# Substitutions in a minibinder against a DUF86 protein

The target is a bacterial DUF86 domain-containing protein: MINGVILNKFSVMDEILTELKSLGQITTAQLDQDWKVRRAIERNLQILTEIVTDVCQRLISLSKQSPATTGADAINRCVAIGALSSPEPYRKMIQFRNFIVHRYEKVDTAILVEIINRRLSDFEAFREEISRYVYRMENT

The starting design is a 68-residue minibinder: SEEEEREEQLEILKRFAEMRGVALTDEEAAEHVDEVAEQMRRDGETEWIDFYFYAAKEVRRIKRERAQ

Co-folded model of the target and the binder:
Amino acid sequence: MINGVILNKFSVMDEILTELKSLGQITTAQLDQDWKVRRAIERNLQILTEIVTDVCQRLISLSKQSPATTGADAINRCVAIGALSSPEPYRKMIQFRNFIVHRYEKVDTAILVEIINRRLSDFEAFREEISRYVYRMENT
Amino acid sequence: SEEEEREEQLEILKRFAEMRGVALTDEEAAEHVDEVAEQMRRDGETEWIDFYFYAAKEVRRIKRERAQ
């Protein structure tokens, strides 16, 4: 079975994705008018991207490798071990975390709208690929 | 591929324009993707994620200029 740490991370990811998907299609005007919703989106996206990095680092550790130095490195290594089929879109997801966390400028609202309206499936794809990989590991 | 990446960038820029009510022809959108790429090169920004940042800025610039 999948490692308990990864299962816990996926439980949190599923909850967050359910909450974000409940927003439906959003607009820049909606976020510009509601700072609380905007802040909740920012925080939830930050957590999602951190989960992606944490899961990748866990798999790298289980493969007896030293920790990846960056999130992009973690993604590349997960592709190399066969846990992910391609580095994109997952590298973009991780790089986006840096814009949310480390910027003193507000992220342009259009970018948040794009992610909510078009890119949440990337997190779902990540979850599915990793789940399949862990299943393979445990059954071979 | 570079071609798939450019197609994705074009679609992202068009969506950002639509969000802001900026009408672009296909030719205009392609020109603006190229302008974004050139601005990124001049600034030394090589990460793909920087495209989101620069495209959003470019669309805001277009909107401001058309409002004048």

All structures and binding outcomes here are computed predictions, not measurements.

## Helix 2 and the helices facing the target

The first round makes R42E in the binder's helix 2, where Arg42 has no lasting contact with the target. Does the variant gain or lose affinity compared with the starting design?

Neither; predicted affinity is about the same. Glu42 also makes no lasting contact, which probably explains why reversing the charge matters so little. The starting design stays.

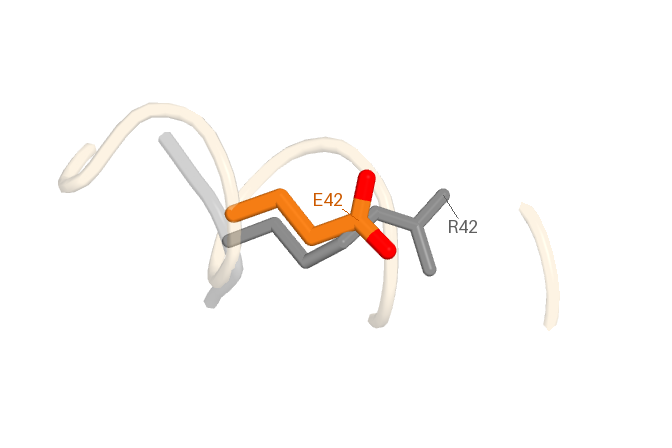
R42E, with no target residue near enough to draw; close-ups show the old side chain in gray, the new one in orange and target residues in blue. Throughout, dashed lines are the polar contacts of just the one model drawn; the text goes by what most predictions agree on, which may be fewer bonds.

I12N replaces the binder's Ile12, which sits in helix 1 and only grazes target Glu114. Is this variant a weaker or stronger partner?

Much weaker, the prediction suggests, and the binder can no longer be placed reliably on the target. So slight a contact hardly explains this. Ile12 may support the binder's own hydrophobic packing, a job that suits polar asparagine poorly.

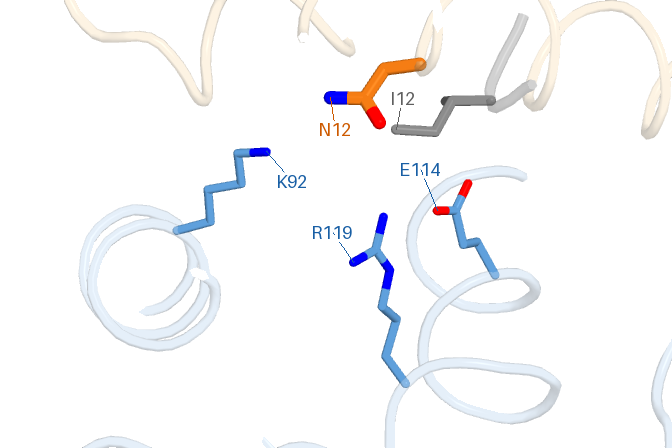
I12N with target Lys92, Glu114 and Arg119.

The binder's Arg15, in helix 1, forms a salt bridge with target Glu114 and lies against target Arg118 despite their like charges. Does R15K leave the target more firmly bound?

No, less firmly in the prediction, and the modelled complex is uncertain. Lysine keeps the positive charge, so arginine's flat guanidinium group may matter: it can donate several hydrogen bonds and stack against another arginine.

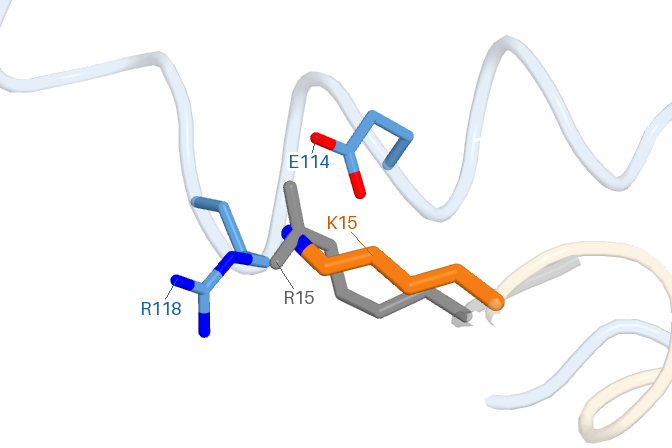
R15K with target Glu114 and Arg118.

In helix 3, the binder's Ala56 rests against target Asp108. Is binding worse or better with A56Y?

Predicted binding is far worse, and no dependable arrangement of the two proteins emerges. A spot where alanine's methyl group already reaches the target probably has no room for a tyrosine ring.

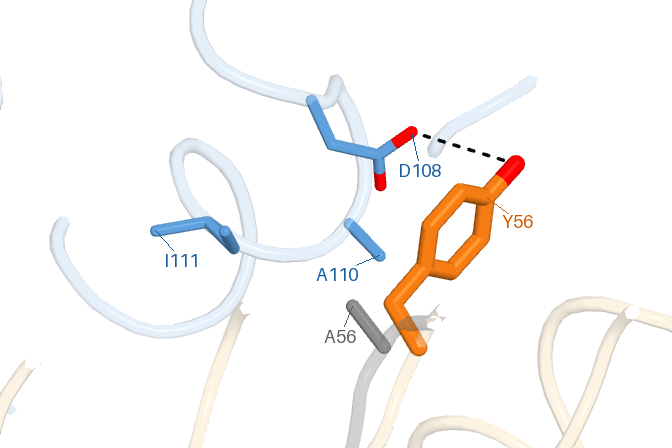
A56Y with target Asp108, Ala110 and Ile111.

## Helix 1 and the surface around target Glu114

F16I changes the binder's Phe16, whose ring lies across target Ala110, Ile111 and Glu114. Which word fits the variant's binding, stronger or weaker?

Weaker, by a large predicted margin, with no trustworthy model of the complex. Isoleucine is still hydrophobic, but it is shorter and branches near the backbone, so it probably cannot cover the same patch.

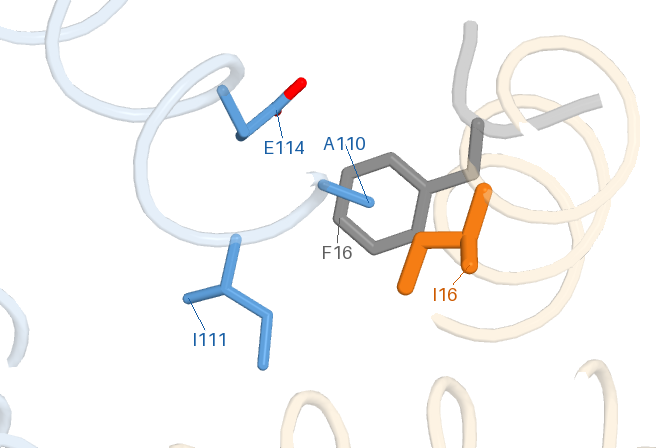
F16I with target Ala110, Ile111 and Glu114.

R15I puts a hydrophobic side chain in place of the binder's Arg15, the partner of target Glu114 and Arg118. Does the variant gain or lose affinity?

It loses a great deal of predicted affinity, and its position on the target is unresolved. Isoleucine offers neither charge nor reach, which may be why it fares worse than lysine.

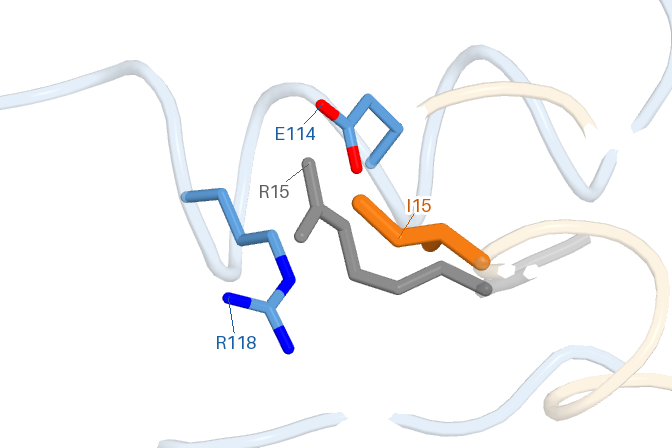
R15I with target Glu114 and Arg118.

I12F brings an aromatic ring to the binder's position 12, where isoleucine just brushes target Glu114. Does that make a weaker or stronger partner?

A far weaker one, according to the prediction, again without a convincing complex. Since both a polar and a bulkier hydrophobic replacement do badly, the position seems to depend on isoleucine's shape as well as its hydrophobicity.

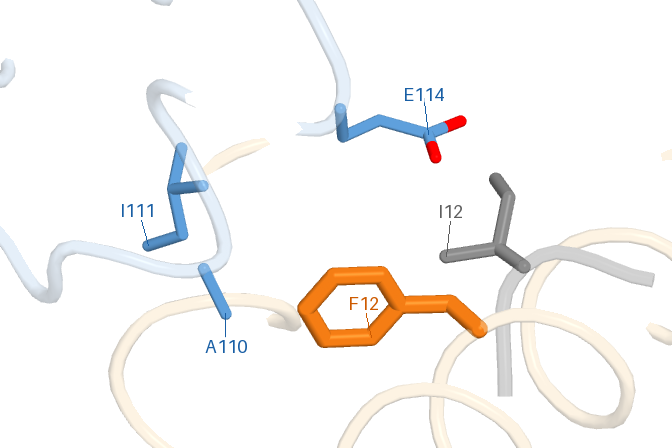
I12F with target Ala110, Ile111 and Glu114.

R15E reverses the charge of the binder's Arg15, which pairs with target Glu114 and leans on target Arg118. Is the target now held more firmly?

No, it is predicted to be held less firmly, and the new contacts cannot be read with confidence. Glutamate could repel Glu114, yet it costs less than isoleucine, perhaps because it is polar and has Arg118 nearby. The starting design remains the best design so far.

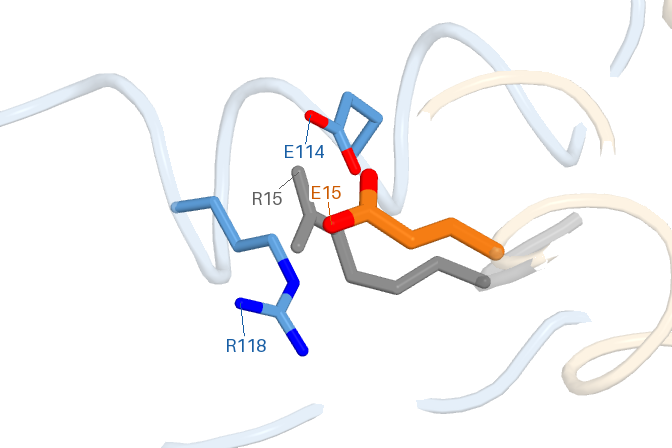
R15E with target Glu114 and Arg118.

## Helix 3 and the target's aromatic patch

The binder's Ile49, early in helix 3, nestles against target Gln95, Phe96 and Phe99. Is binding worse or better with I49W?

Neither; predicted binding is essentially unchanged. Trp49 keeps those partners, reaches target Lys92, Ile111 and Ile115, and hydrogen bonds to the Lys92 backbone. The binder's Asp50 also gains a salt bridge with target Arg103. The patch appears to accommodate a large ring, but the added contacts bring no clear benefit, and Ile49 stays.

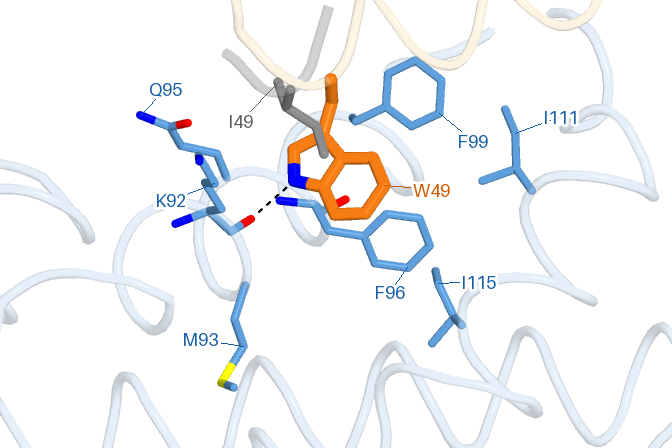
I49W with target Lys92, Gln95, Phe96, Phe99, Ile111 and Ile115.

One turn along helix 3, the binder's Phe53 skims target Arg103, Glu105 and Ile111. Which describes binding with F53S, stronger or weaker?

Stronger, in the prediction, and F53S is carried forward. Ser53 settles against target Phe99, and the binder's Met19 gains a backbone hydrogen bond with target Thr28. Removing a bulky ring that makes only glancing contacts may let the binder seat better.

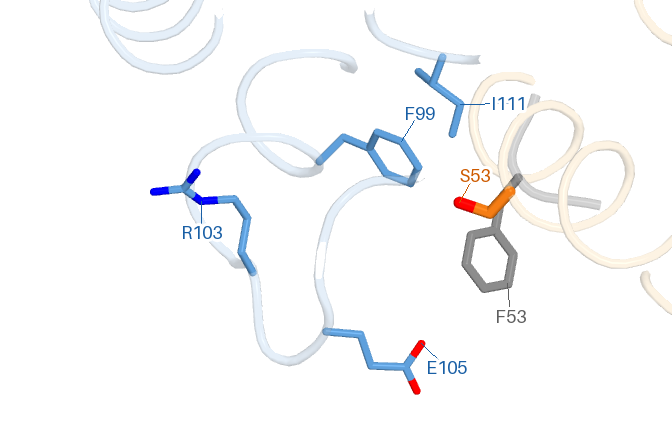
F53S with target Phe99, Arg103, Glu105 and Ile111.

D50E lengthens the binder's Asp50, a helix 3 residue with no persistent target contact. Does the variant gain or lose affinity against the best design so far?

It gains predicted affinity, so D50E joins F53S. Glu50 lightly touches target Phe99. Elsewhere, the binder's Ile49 gains contact with target Lys92, while the binder's Tyr52 loses contact with target Glu114. These small shifts do not clearly explain the gain, though glutamate's longer reach and greater preference for helices may help.

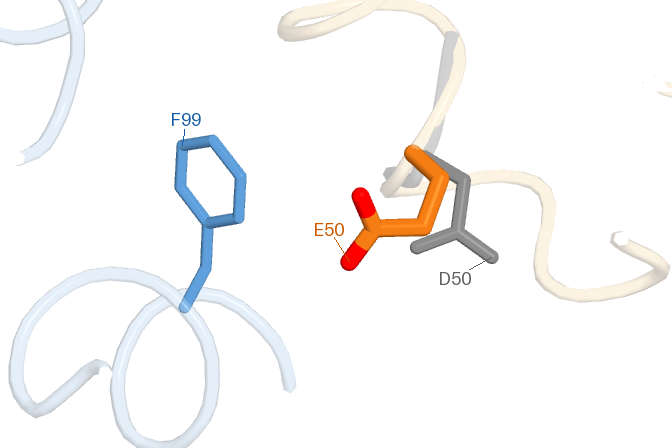
D50E with target Phe99.

## Contacts near target Glu114 and Gln95

In the design carrying F53S and D50E, the binder's Arg15 still engages target Glu114 and Arg118. Is the R15A variant a weaker or stronger partner?

Far weaker, it appears from the prediction, which gives no reliable placement. Alanine can neither form the salt bridge nor stack as arginine does. Like isoleucine, it costs more than lysine or glutamate, suggesting that a long polar side chain partly fills the role.

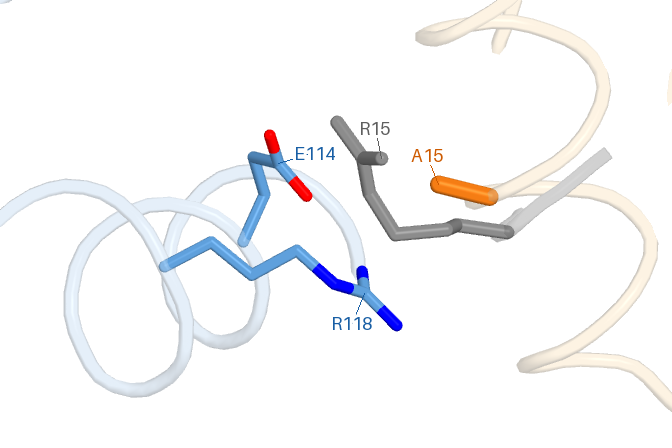
R15A with target Glu114 and Arg118.

The binder's Glu47, in the loop before helix 3, makes only a glancing contact with target Gln95 at this stage. Does E47F leave the target more firmly bound?

No, about as firmly in the prediction. Phe47 also just grazes Gln95, while contacts between binder Ile49 and target Lys92, and between binder Tyr52 and target Phe96, disappear. The ring seems to find little surface to cover, and the substitution is not kept.

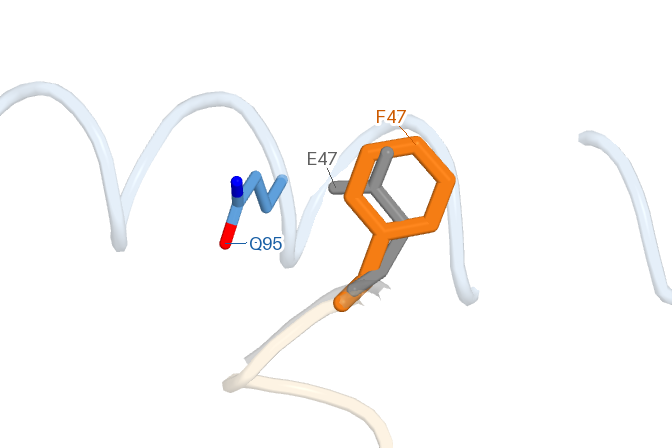
E47F with target Gln95.

The binder's Ile49 now lies against target Lys92, Gln95 and Phe96. Is binding worse or better with I49R?

It is computed to be far worse. Arg49 touches target Gln95 and Phe99 and has a backbone hydrogen bond with Gln95, but gives up Lys92 and Phe96. The binder's Arg20 also loses contact with target Thr28. Since tryptophan is tolerated here, the likely problem is a positive charge on a hydrophobic patch beside Lys92, rather than size.

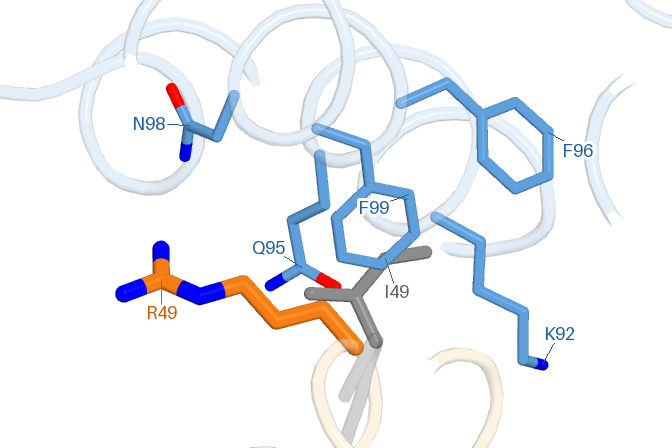
I49R with target Lys92, Gln95, Phe96, Asn98 and Phe99.

## Contacts near target Asp108 and Ile111

The binder's Arg20, in helix 1, rests on target Thr28 and forms salt bridges with target Asp32 and Asp108. Which word suits binding with R20H, stronger or weaker?

Weaker, as modelled, so Arg20 stays. His20 makes only a hydrogen bond to Asp108, and the binder's Met19 loses contact with target Glu114. Histidine is shorter and mostly uncharged at neutral pH, so it probably cannot hold both aspartates.

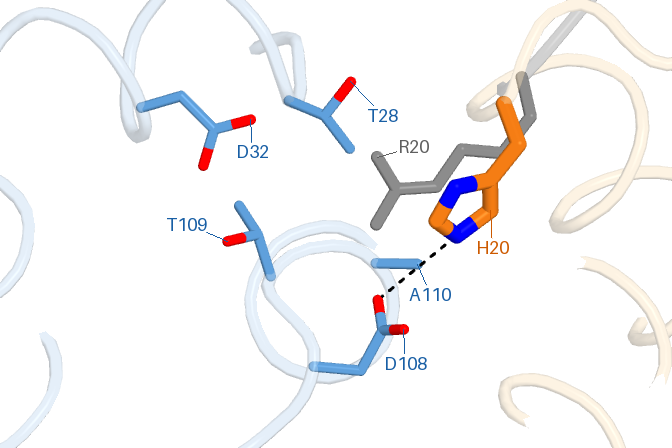
R20H with target Thr28, Asp32, Asp108, Thr109 and Ala110.

Y52L replaces the binder's Tyr52, which presses against target Phe96 and Ile111 from helix 3. Does the variant gain or lose affinity?

It gains a great deal of predicted affinity and becomes the best design so far. Leu52 keeps only the Ile111 contact, but its neighbors adjust. The binder's Glu47 settles against target Gln95, and the binder's Trp48 gains a backbone hydrogen bond with Gln95 and a contact with target Arg119. Target Lys92 loses its salt bridge with binder Glu8 and its contact with binder Ile49. The smaller, still hydrophobic leucine may let the start of helix 3 fit more closely.

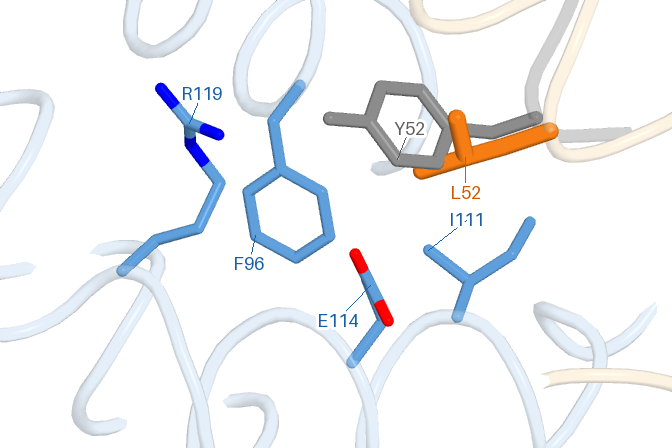
Y52L with target Phe96, Ile111, Glu114 and Arg119.

Farther along helix 3, the binder's Arg60 forms a salt bridge with target Asp108. Is the R60Y variant a weaker or stronger partner?

Apparently neither, going by the prediction, and Arg60 is retained. Tyr60 only brushes Asp108, and the binder's Met19 loses contact with target Glu114. This salt bridge may be dispensable because the binder's Arg20 also pairs with Asp108.

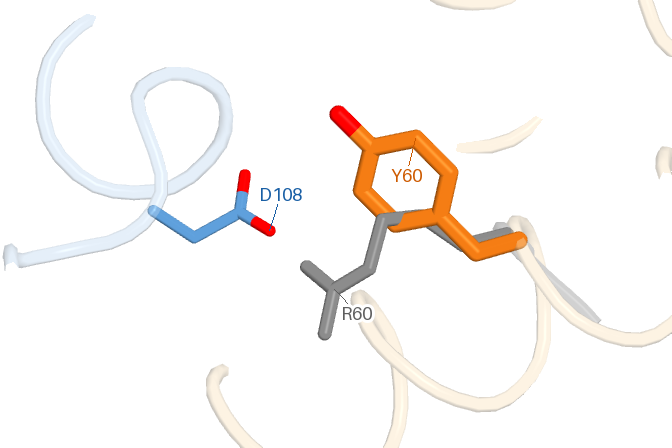
R60Y with target Asp108.

## The whole interface

The best design from these rounds carries F53S, D50E and Y52L: SEEEEREEQLEILKRFAEMRGVALTDEEAAEHVDEVAEQMRRDGETEWIEFLSYAAKEVRRIKRERAQ

Its interface is modelled with confidence, and it is predicted to bind far better than the starting design.

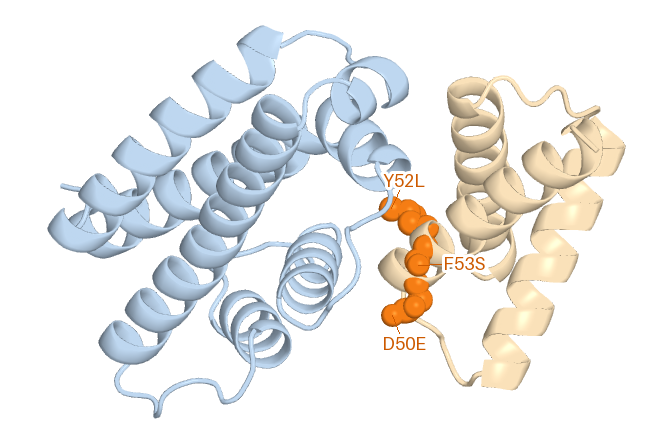
The final complex, with the target in pale blue, the binder in pale orange and the side chains changed by D50E, Y52L and F53S as orange spheres.

What does this target want from a binder?

On the binder's helix 1, the predictions favor Arg15 against target Glu114 and Arg118, the Phe16 ring over target Ala110 and Ile111, and Arg20 between target Asp32 and Asp108. They also favor keeping the binder's Ile12, possibly as internal support. The binder's Met19 and Trp48 contact the target too, but no round tests them.

On helix 3, they favor a hydrophobic residue at binder position 49, either isoleucine or tryptophan, against target Phe96 and Phe99. Modest side chains do best farther along: leucine at 52 against target Ile111, serine at 53 against target Phe99, and alanine at 56 against target Asp108. Glutamate is preferred to aspartate at 50, while binder positions 42, 47 and 60 each tolerate the one substitution tried.

The predictions argue against replacing the binder's Ile12, Arg15, Phe16 or Arg20, even with a related residue. They also disfavor arginine at binder position 49, tyrosine at 52 or 56, and phenylalanine at 53.